Biochemist: The target is a cyclic nucleotide-binding domain-containing protein from Chromatiales.

Target sequence: MENAENMKTLALMGDGESYRDTLCSMIESVPMFSDLSRPEVQLLAGYVRAYEAKKDAVIFKEGDKGMFMCIVSTGRVNILKEGQDREQKRVATVRPGKSLGEMSLLDELPYSATAVAQEDAELLLLTRMNFERLSSEQPELCNALMRQIARLMSLRLRQTTGVLLDYLSGDK

Starting minibinder: SEKKELAIVLAFYFVFDGDWKYLAEQAKKVLEENGNEEYLKIIEEIEEKGDEDKLIEALREMIRQ

Backbone model:
């Protein structure tokens, strides 16, 4: 069951057969899904939904239970974290093609940051419930998706570790 | 410090797979606040050319400094 309170600021863009072609086109435009065949895109379309977030809409909040991940199809999303002074600080802006909230979907820990639409945005959402359905009903597709997410996380970790080493090397 | 602030900005960029234009904006803010006009001009030139890879390398060199 989706958590309706976490999605109050998001509007479903469409559903049913008449929207399916649009949804498939959105999926095909996402780099993470670029290796999927047309049949695989059709299958994935049964598990993801397209939502609109108006400018300044809160997509999810740091500390909230991770009930979905999303991918930015259009627009930009600001990433905020609460600092030691309890003020929200923008730590990044995310552009189309990038994923949000995937860690919380996978490890079941709270969202690590707040995501807010910088401008009107279109998002592809994969809820926890539909992720579980995907895993059980389409295990090979789910495995392919998990591999892509793991590659992304591995790259982020390597890049971040490199920055830490640069800083430590400069201080010696 | 300038080096520490640049490292934090670049680390968040990698952690969240962020937009390089925002990275450039944040880096320039750090450099402006620290009065480092030489580095600021370097970042501005790279930003004008739109070269994300060079932006990252320049920031890493400034951090390793």

Structural biologist: All structures and outcomes here are computed, and none is confirmed by experiment.

Biochemist: Would F14->L + D17->Q hurt how this binder sticks to the target?

Structural biologist: Yes, it's predicted to hurt, so the starting design remains the running best. The smaller leucine keeps target Q159 but no longer reaches V163. Glutamine touches target K98 and R156 and hydrogen-bonds to S99, but lacks the charge for aspartate's salt bridge with K98. Either loss could matter.

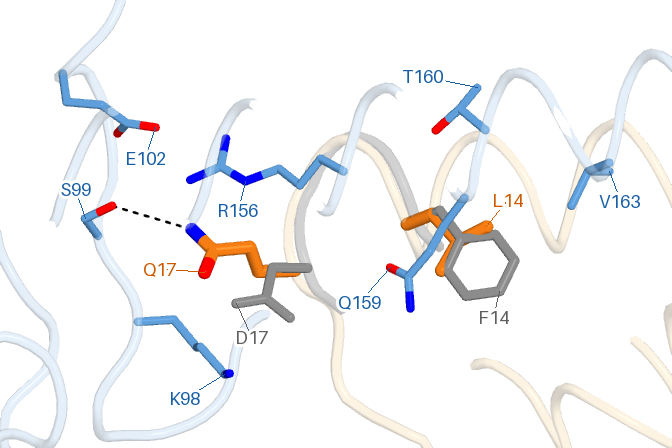
F14->L + D17->Q near target K98, S99, Q159 and V163, with old side chains gray, new ones orange and target residues blue. The close-ups each come from a single predicted structure, whose polar contacts are dashed; the description keeps to bonds found in a majority of the models.

Biochemist: Relative to the running best, is the K4->V candidate tighter or looser?

Structural biologist: Looser, by prediction, so it's dropped. Valine touches target Y167 as lysine does, but binder A7 loses its contact with that ring. A short, branched side chain may seat this stretch of the binder's first helix less well.

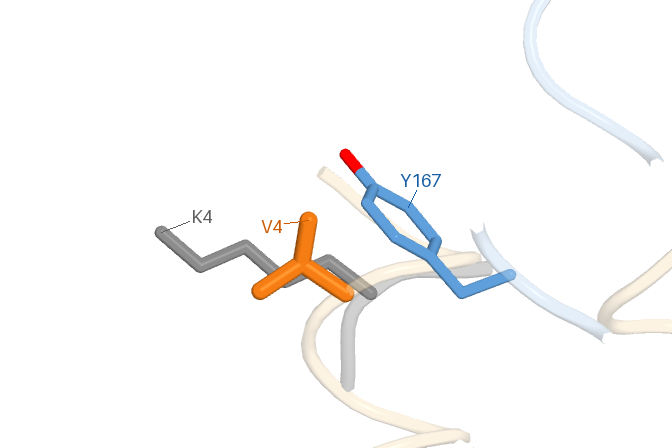
K4->V beside target Y167.

Biochemist: How would you characterise the impact of F12->L + E52->K on the bound state?

Structural biologist: The modelled bound state is destabilised, and neither edit stays. Leucine retains target V91 but loses K81. Binder E52 only grazes target R95, and lysine there finds no lasting partner, perhaps because like charges repel. New contacts from binder D17 and D19 to target R156 and R95, respectively, apparently don't compensate.

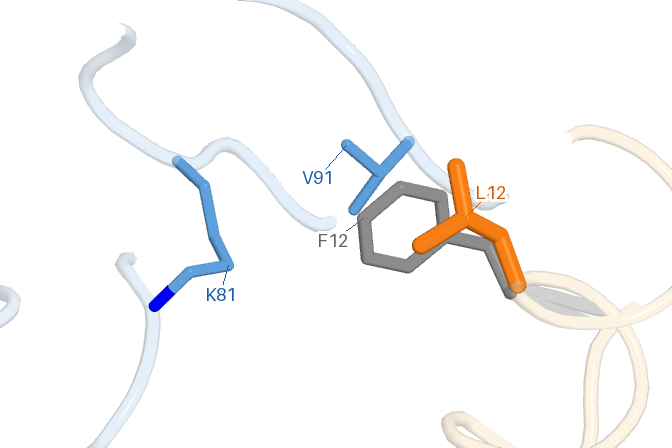
F12->L beside target K81 and V91.

Biochemist: What's your best estimate: does V15->L strengthen, weaken or preserve binding?

Structural biologist: Preserves it, by this prediction, so valine stays. Valine rests against target T160, whereas leucine only brushes T160 and R156. The extra carbon seems to buy nothing.

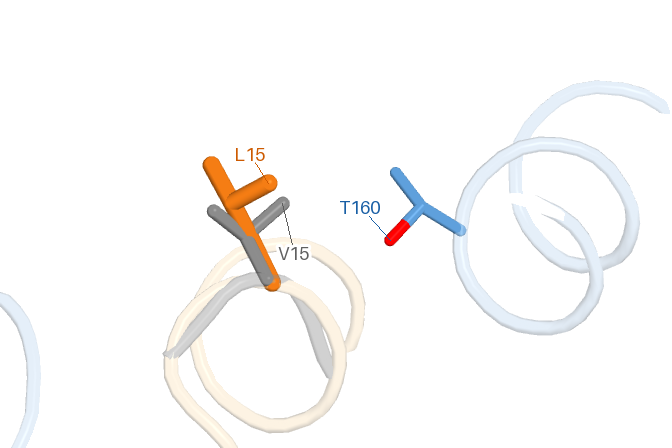
V15->L beside target T160.

Biochemist: In the model, does F12->W + F14->Y tighten or loosen the complex?

Structural biologist: Neither; modelled binding is about the same, and both phenylalanines remain. Tryptophan keeps the contacts with target K81 and V91, and tyrosine those with Q159 and V163. Both sites appear to have room for a larger aromatic.

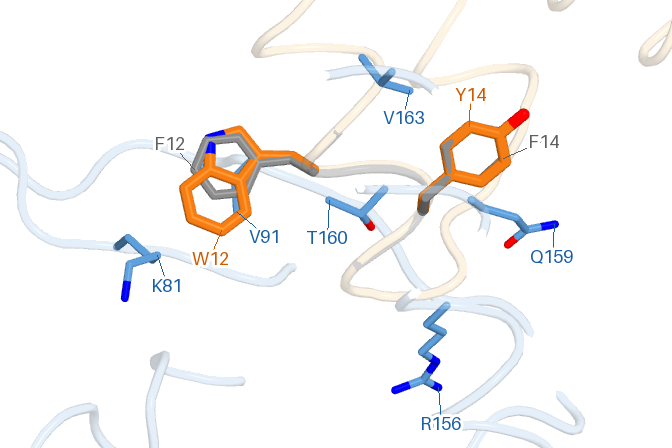
F12->W + F14->Y near target K81, V91, Q159 and V163.

Biochemist: Would F16->Y + R60->Y hurt binding?

Structural biologist: Yes, it's expected to, and the pair is set aside. Either ring at binder position 16 sits among target I79, V91, A92 and A113, a nonpolar patch where a hydroxyl may be costly to bury. Tyrosine at 60 adds contact with target V163 but gives up the salt bridge to D166. The two effects can't be separated.

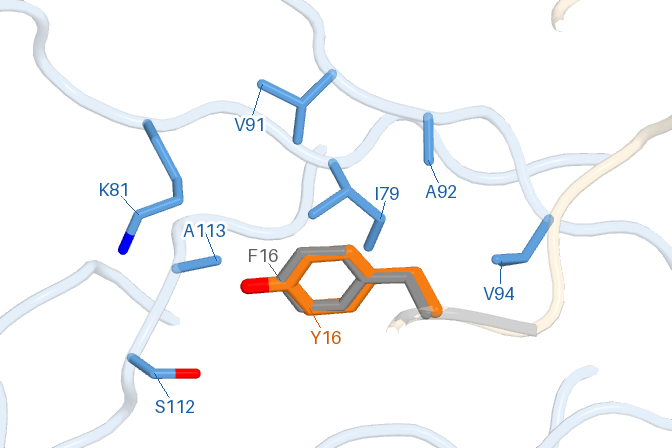
F16->Y among target I79, V91, A92 and A113.

Biochemist: Is the Y22->R + R60->M candidate tighter or looser than the running best?

Structural biologist: Far looser, as predicted, so it's discarded. In the running best, binder Y22 lies against target R90, A92 and T93 and hydrogen-bonds to R90, while binder R60 pairs with target D166. The edited binder can't be placed reliably, so its contacts are unknown. Putting arginine beside target R90 while removing a salt bridge is a plausible cause.

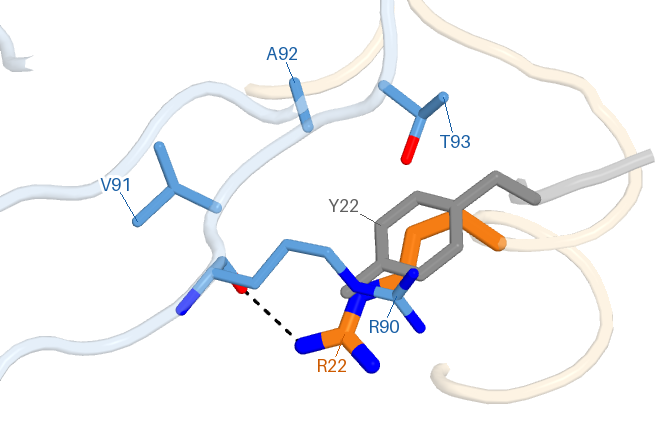
Y22->R with target R90, V91, A92 and T93.

Biochemist: What does K3->R + Y22->F do to the bound state?

Structural biologist: It's predicted to stabilise it, and both edits enter the running best. Arginine trades lysine's salt bridge to target D171 and hydrogen bond to the G170 backbone for a hydrogen bond to the Y167 backbone, lying against Y167 and G170. Phenylalanine loses the hydrogen bonds to target R90 but adds V91 to its R90, A92 and T93 contacts. Better packing may outweigh the lost polar bonds, though neither edit can be credited alone.

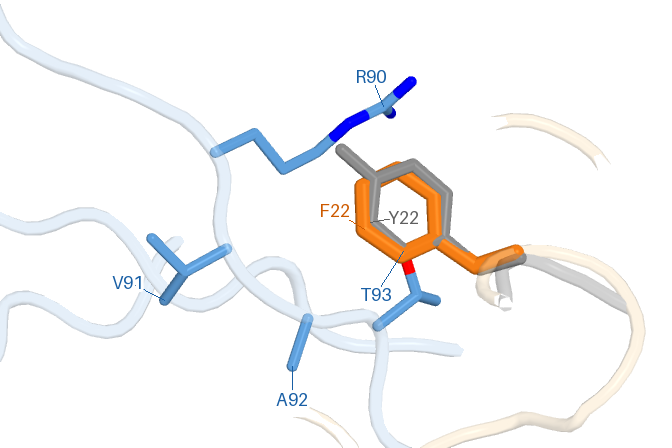
Y22->F with target R90, V91, A92 and T93.

Biochemist: Would you estimate that V15->I + E25->S strengthens, weakens or preserves binding?

Structural biologist: Preserves it, by the computed estimate, and neither is adopted. Isoleucine meets target T160 just as valine does. Binder E25 by now only skims target R90, so serine probably sacrifices little by letting go.

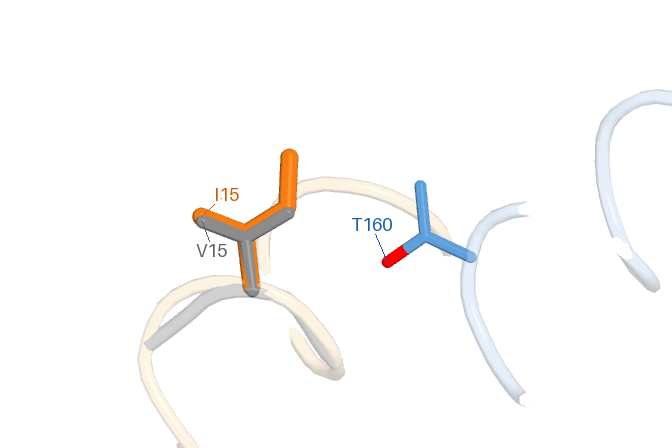
V15->I beside target T160.

Biochemist: Does A11->G + I63->T tighten or loosen the modelled complex?

Structural biologist: It loosens the modelled complex, so the running best stands. The contacts don't explain why: binder position 11 still grazes target T160 and V163, and 63 still meets target D166 and Y167. Glycine may weaken the first helix, and threonine offers less nonpolar surface from the fourth.

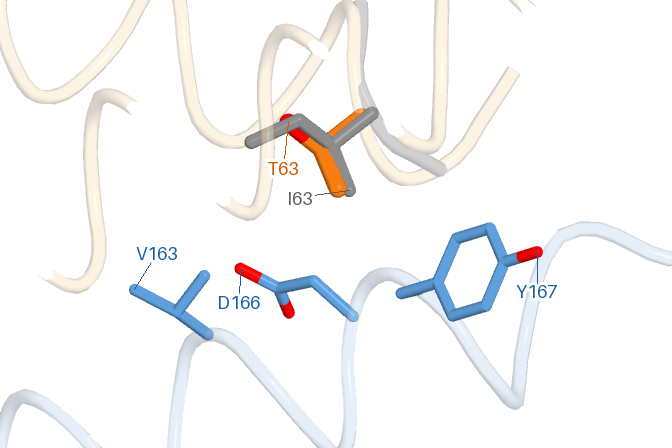
I63->T near target V163, D166 and Y167.

Biochemist: Would E47->D hurt the binder's hold?

Structural biologist: No, no real effect is predicted, and glutamate stays. Neither acid makes lasting contact with the target from this spot on the third helix. A salt bridge between binder E52 and target R95 disappears, apparently at little cost.

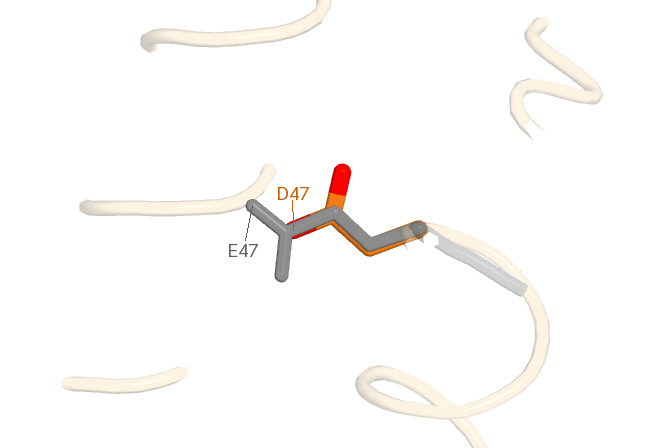
E47->D, with no target residue near enough to draw.

Biochemist: Is the F22->M candidate a tighter or a looser binder?

Structural biologist: Looser in the prediction, so phenylalanine is retained. Both side chains reach target R90, V91, A92 and T93, so the partners alone give no explanation. A flat, rigid ring probably covers that strand better than a flexible chain.

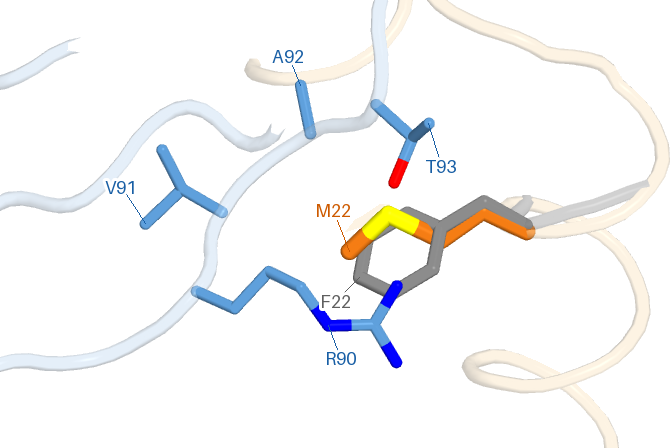
F22->M with target R90, V91, A92 and T93.

Biochemist: How does F14->Y + D17->L affect the bound state?

Structural biologist: The computed bound state is destabilised, and neither edit is kept. Tyrosine preserves the contacts with target Q159 and V163. Leucine, in the loop after the first helix, touches target K98 and R156 but forfeits the K98 salt bridge. A nonpolar side chain likely suits those positive neighbours poorly.

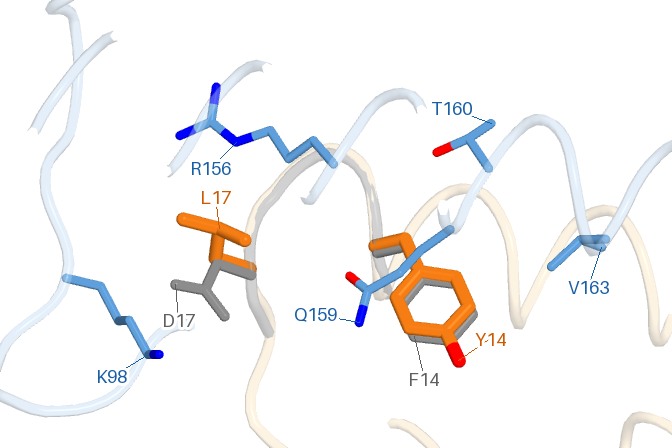
F14->Y + D17->L near target K98, R156, Q159 and V163.

Biochemist: What's your estimate for A11->T: stronger, weaker or preserved binding?

Structural biologist: Stronger, by this prediction, and it joins the running best. Threonine, like alanine, only brushes target T160 and V163. Elsewhere, binder V15 exchanges its contact with target T160 for a backbone hydrogen bond to R156, and binder D19 gains contact with target R95. The benefit may come from a subtle reseating of the binder.

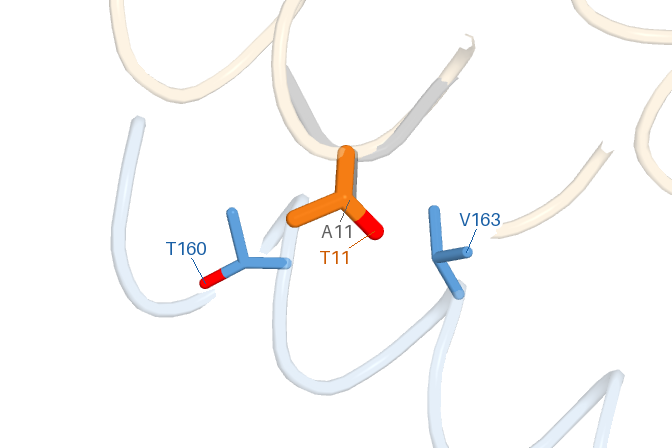
A11->T beside target T160 and V163.

Biochemist: In the model, does F14->Y alone tighten or loosen the complex?

Structural biologist: Neither; predicted binding is essentially unchanged, so phenylalanine stays. Both rings lie against target Q159 and V163. This points to D17->L as the likelier liability in the earlier pair, although that candidate lacks binder T11.

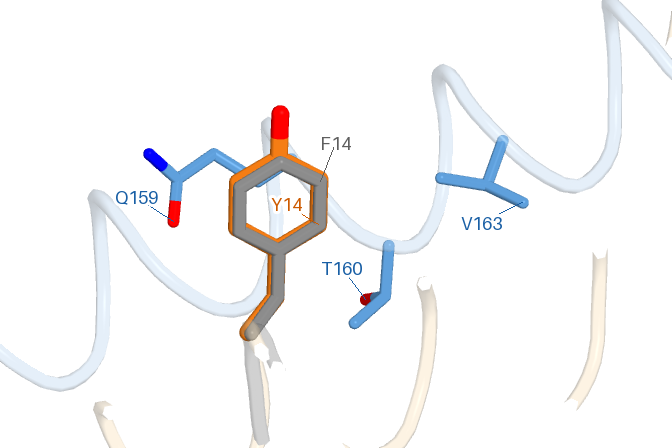
F14->Y near target Q159, T160 and V163.

Biochemist: Would F12->Q + V15->Q hurt how the binder sticks?

Structural biologist: No, it's actually predicted to help, and both are carried forward. Glutamine at 12 keeps target V91 and loses K81, while position 15 keeps its backbone hydrogen bond to target R156. Those contacts don't explain the gain. Polar side chains may suit the surroundings of target K81 and R156, but neither edit is seen alone.

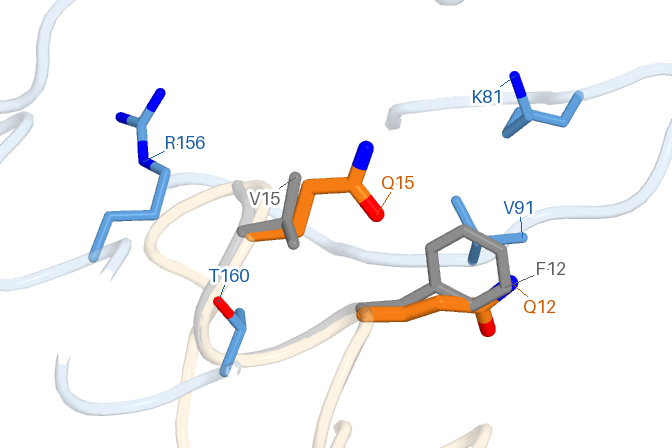
F12->Q + V15->Q near target K81, V91, R156 and T160.

Biochemist: Against the running best, is R3->I + R64->Y tighter or looser?

Structural biologist: Looser, as modelled, so both arginines stay. Isoleucine still touches target Y167 but loses the hydrogen bond to its backbone and the contacts with G170 and D171. Tyrosine meets target D166 and S169 without arginine's salt bridge to D166. A salt bridge gained between binder E25 and target R90 seems insufficient to offset this.

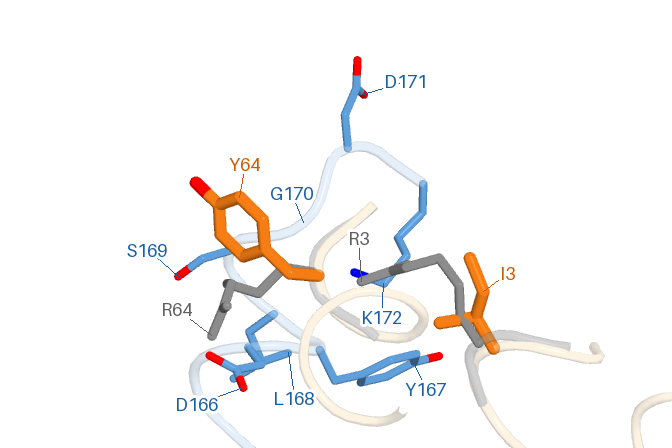
R3->I + R64->Y near target D166, Y167, S169, G170 and D171.

Biochemist: Which design is best overall?

Structural biologist: The one carrying K3->R + A11->T + F12->Q + V15->Q + Y22->F. It's predicted to bind far better than the start, with a confidently modelled interface.

Final sequence: SERKELAIVLTQYFQFDGDWKFLAEQAKKVLEENGNEEYLKIIEEIEEKGDEDKLIEALREMIRQ

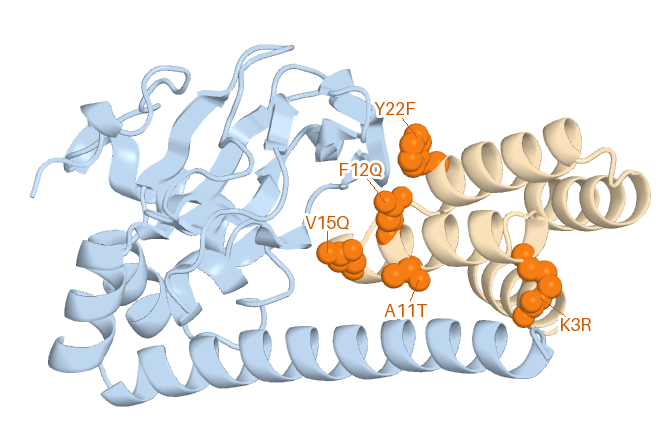
The whole final complex, with the target pale blue, the binder pale orange and side chains that differ from the start as orange spheres.

Biochemist: What does this target want from a binder?

Structural biologist: The predictions favor aromatic rings against its strands: binder F16 among target I79, V91, A92 and A113, and binder F22 along target R90 to T93. Binder D19 adds a backbone hydrogen bond to target T93.

Along the target's helical face, they favor binder T11 against target T160, phenylalanine or tyrosine at 14 against target Q159 and V163, and binder R3, K4 and I63 around target Y167. Glutamines at binder 12 and 15 are favored as a pair, whereas extra nonpolar bulk there brings no evident gain.

They also appear to favor matched charges, with binder D17 facing target K98 and binder R60 and R64 facing target D166, though that evidence comes from paired edits. They argue against removing those salt bridges, putting valine at binder position 4 or giving up the ring at 22.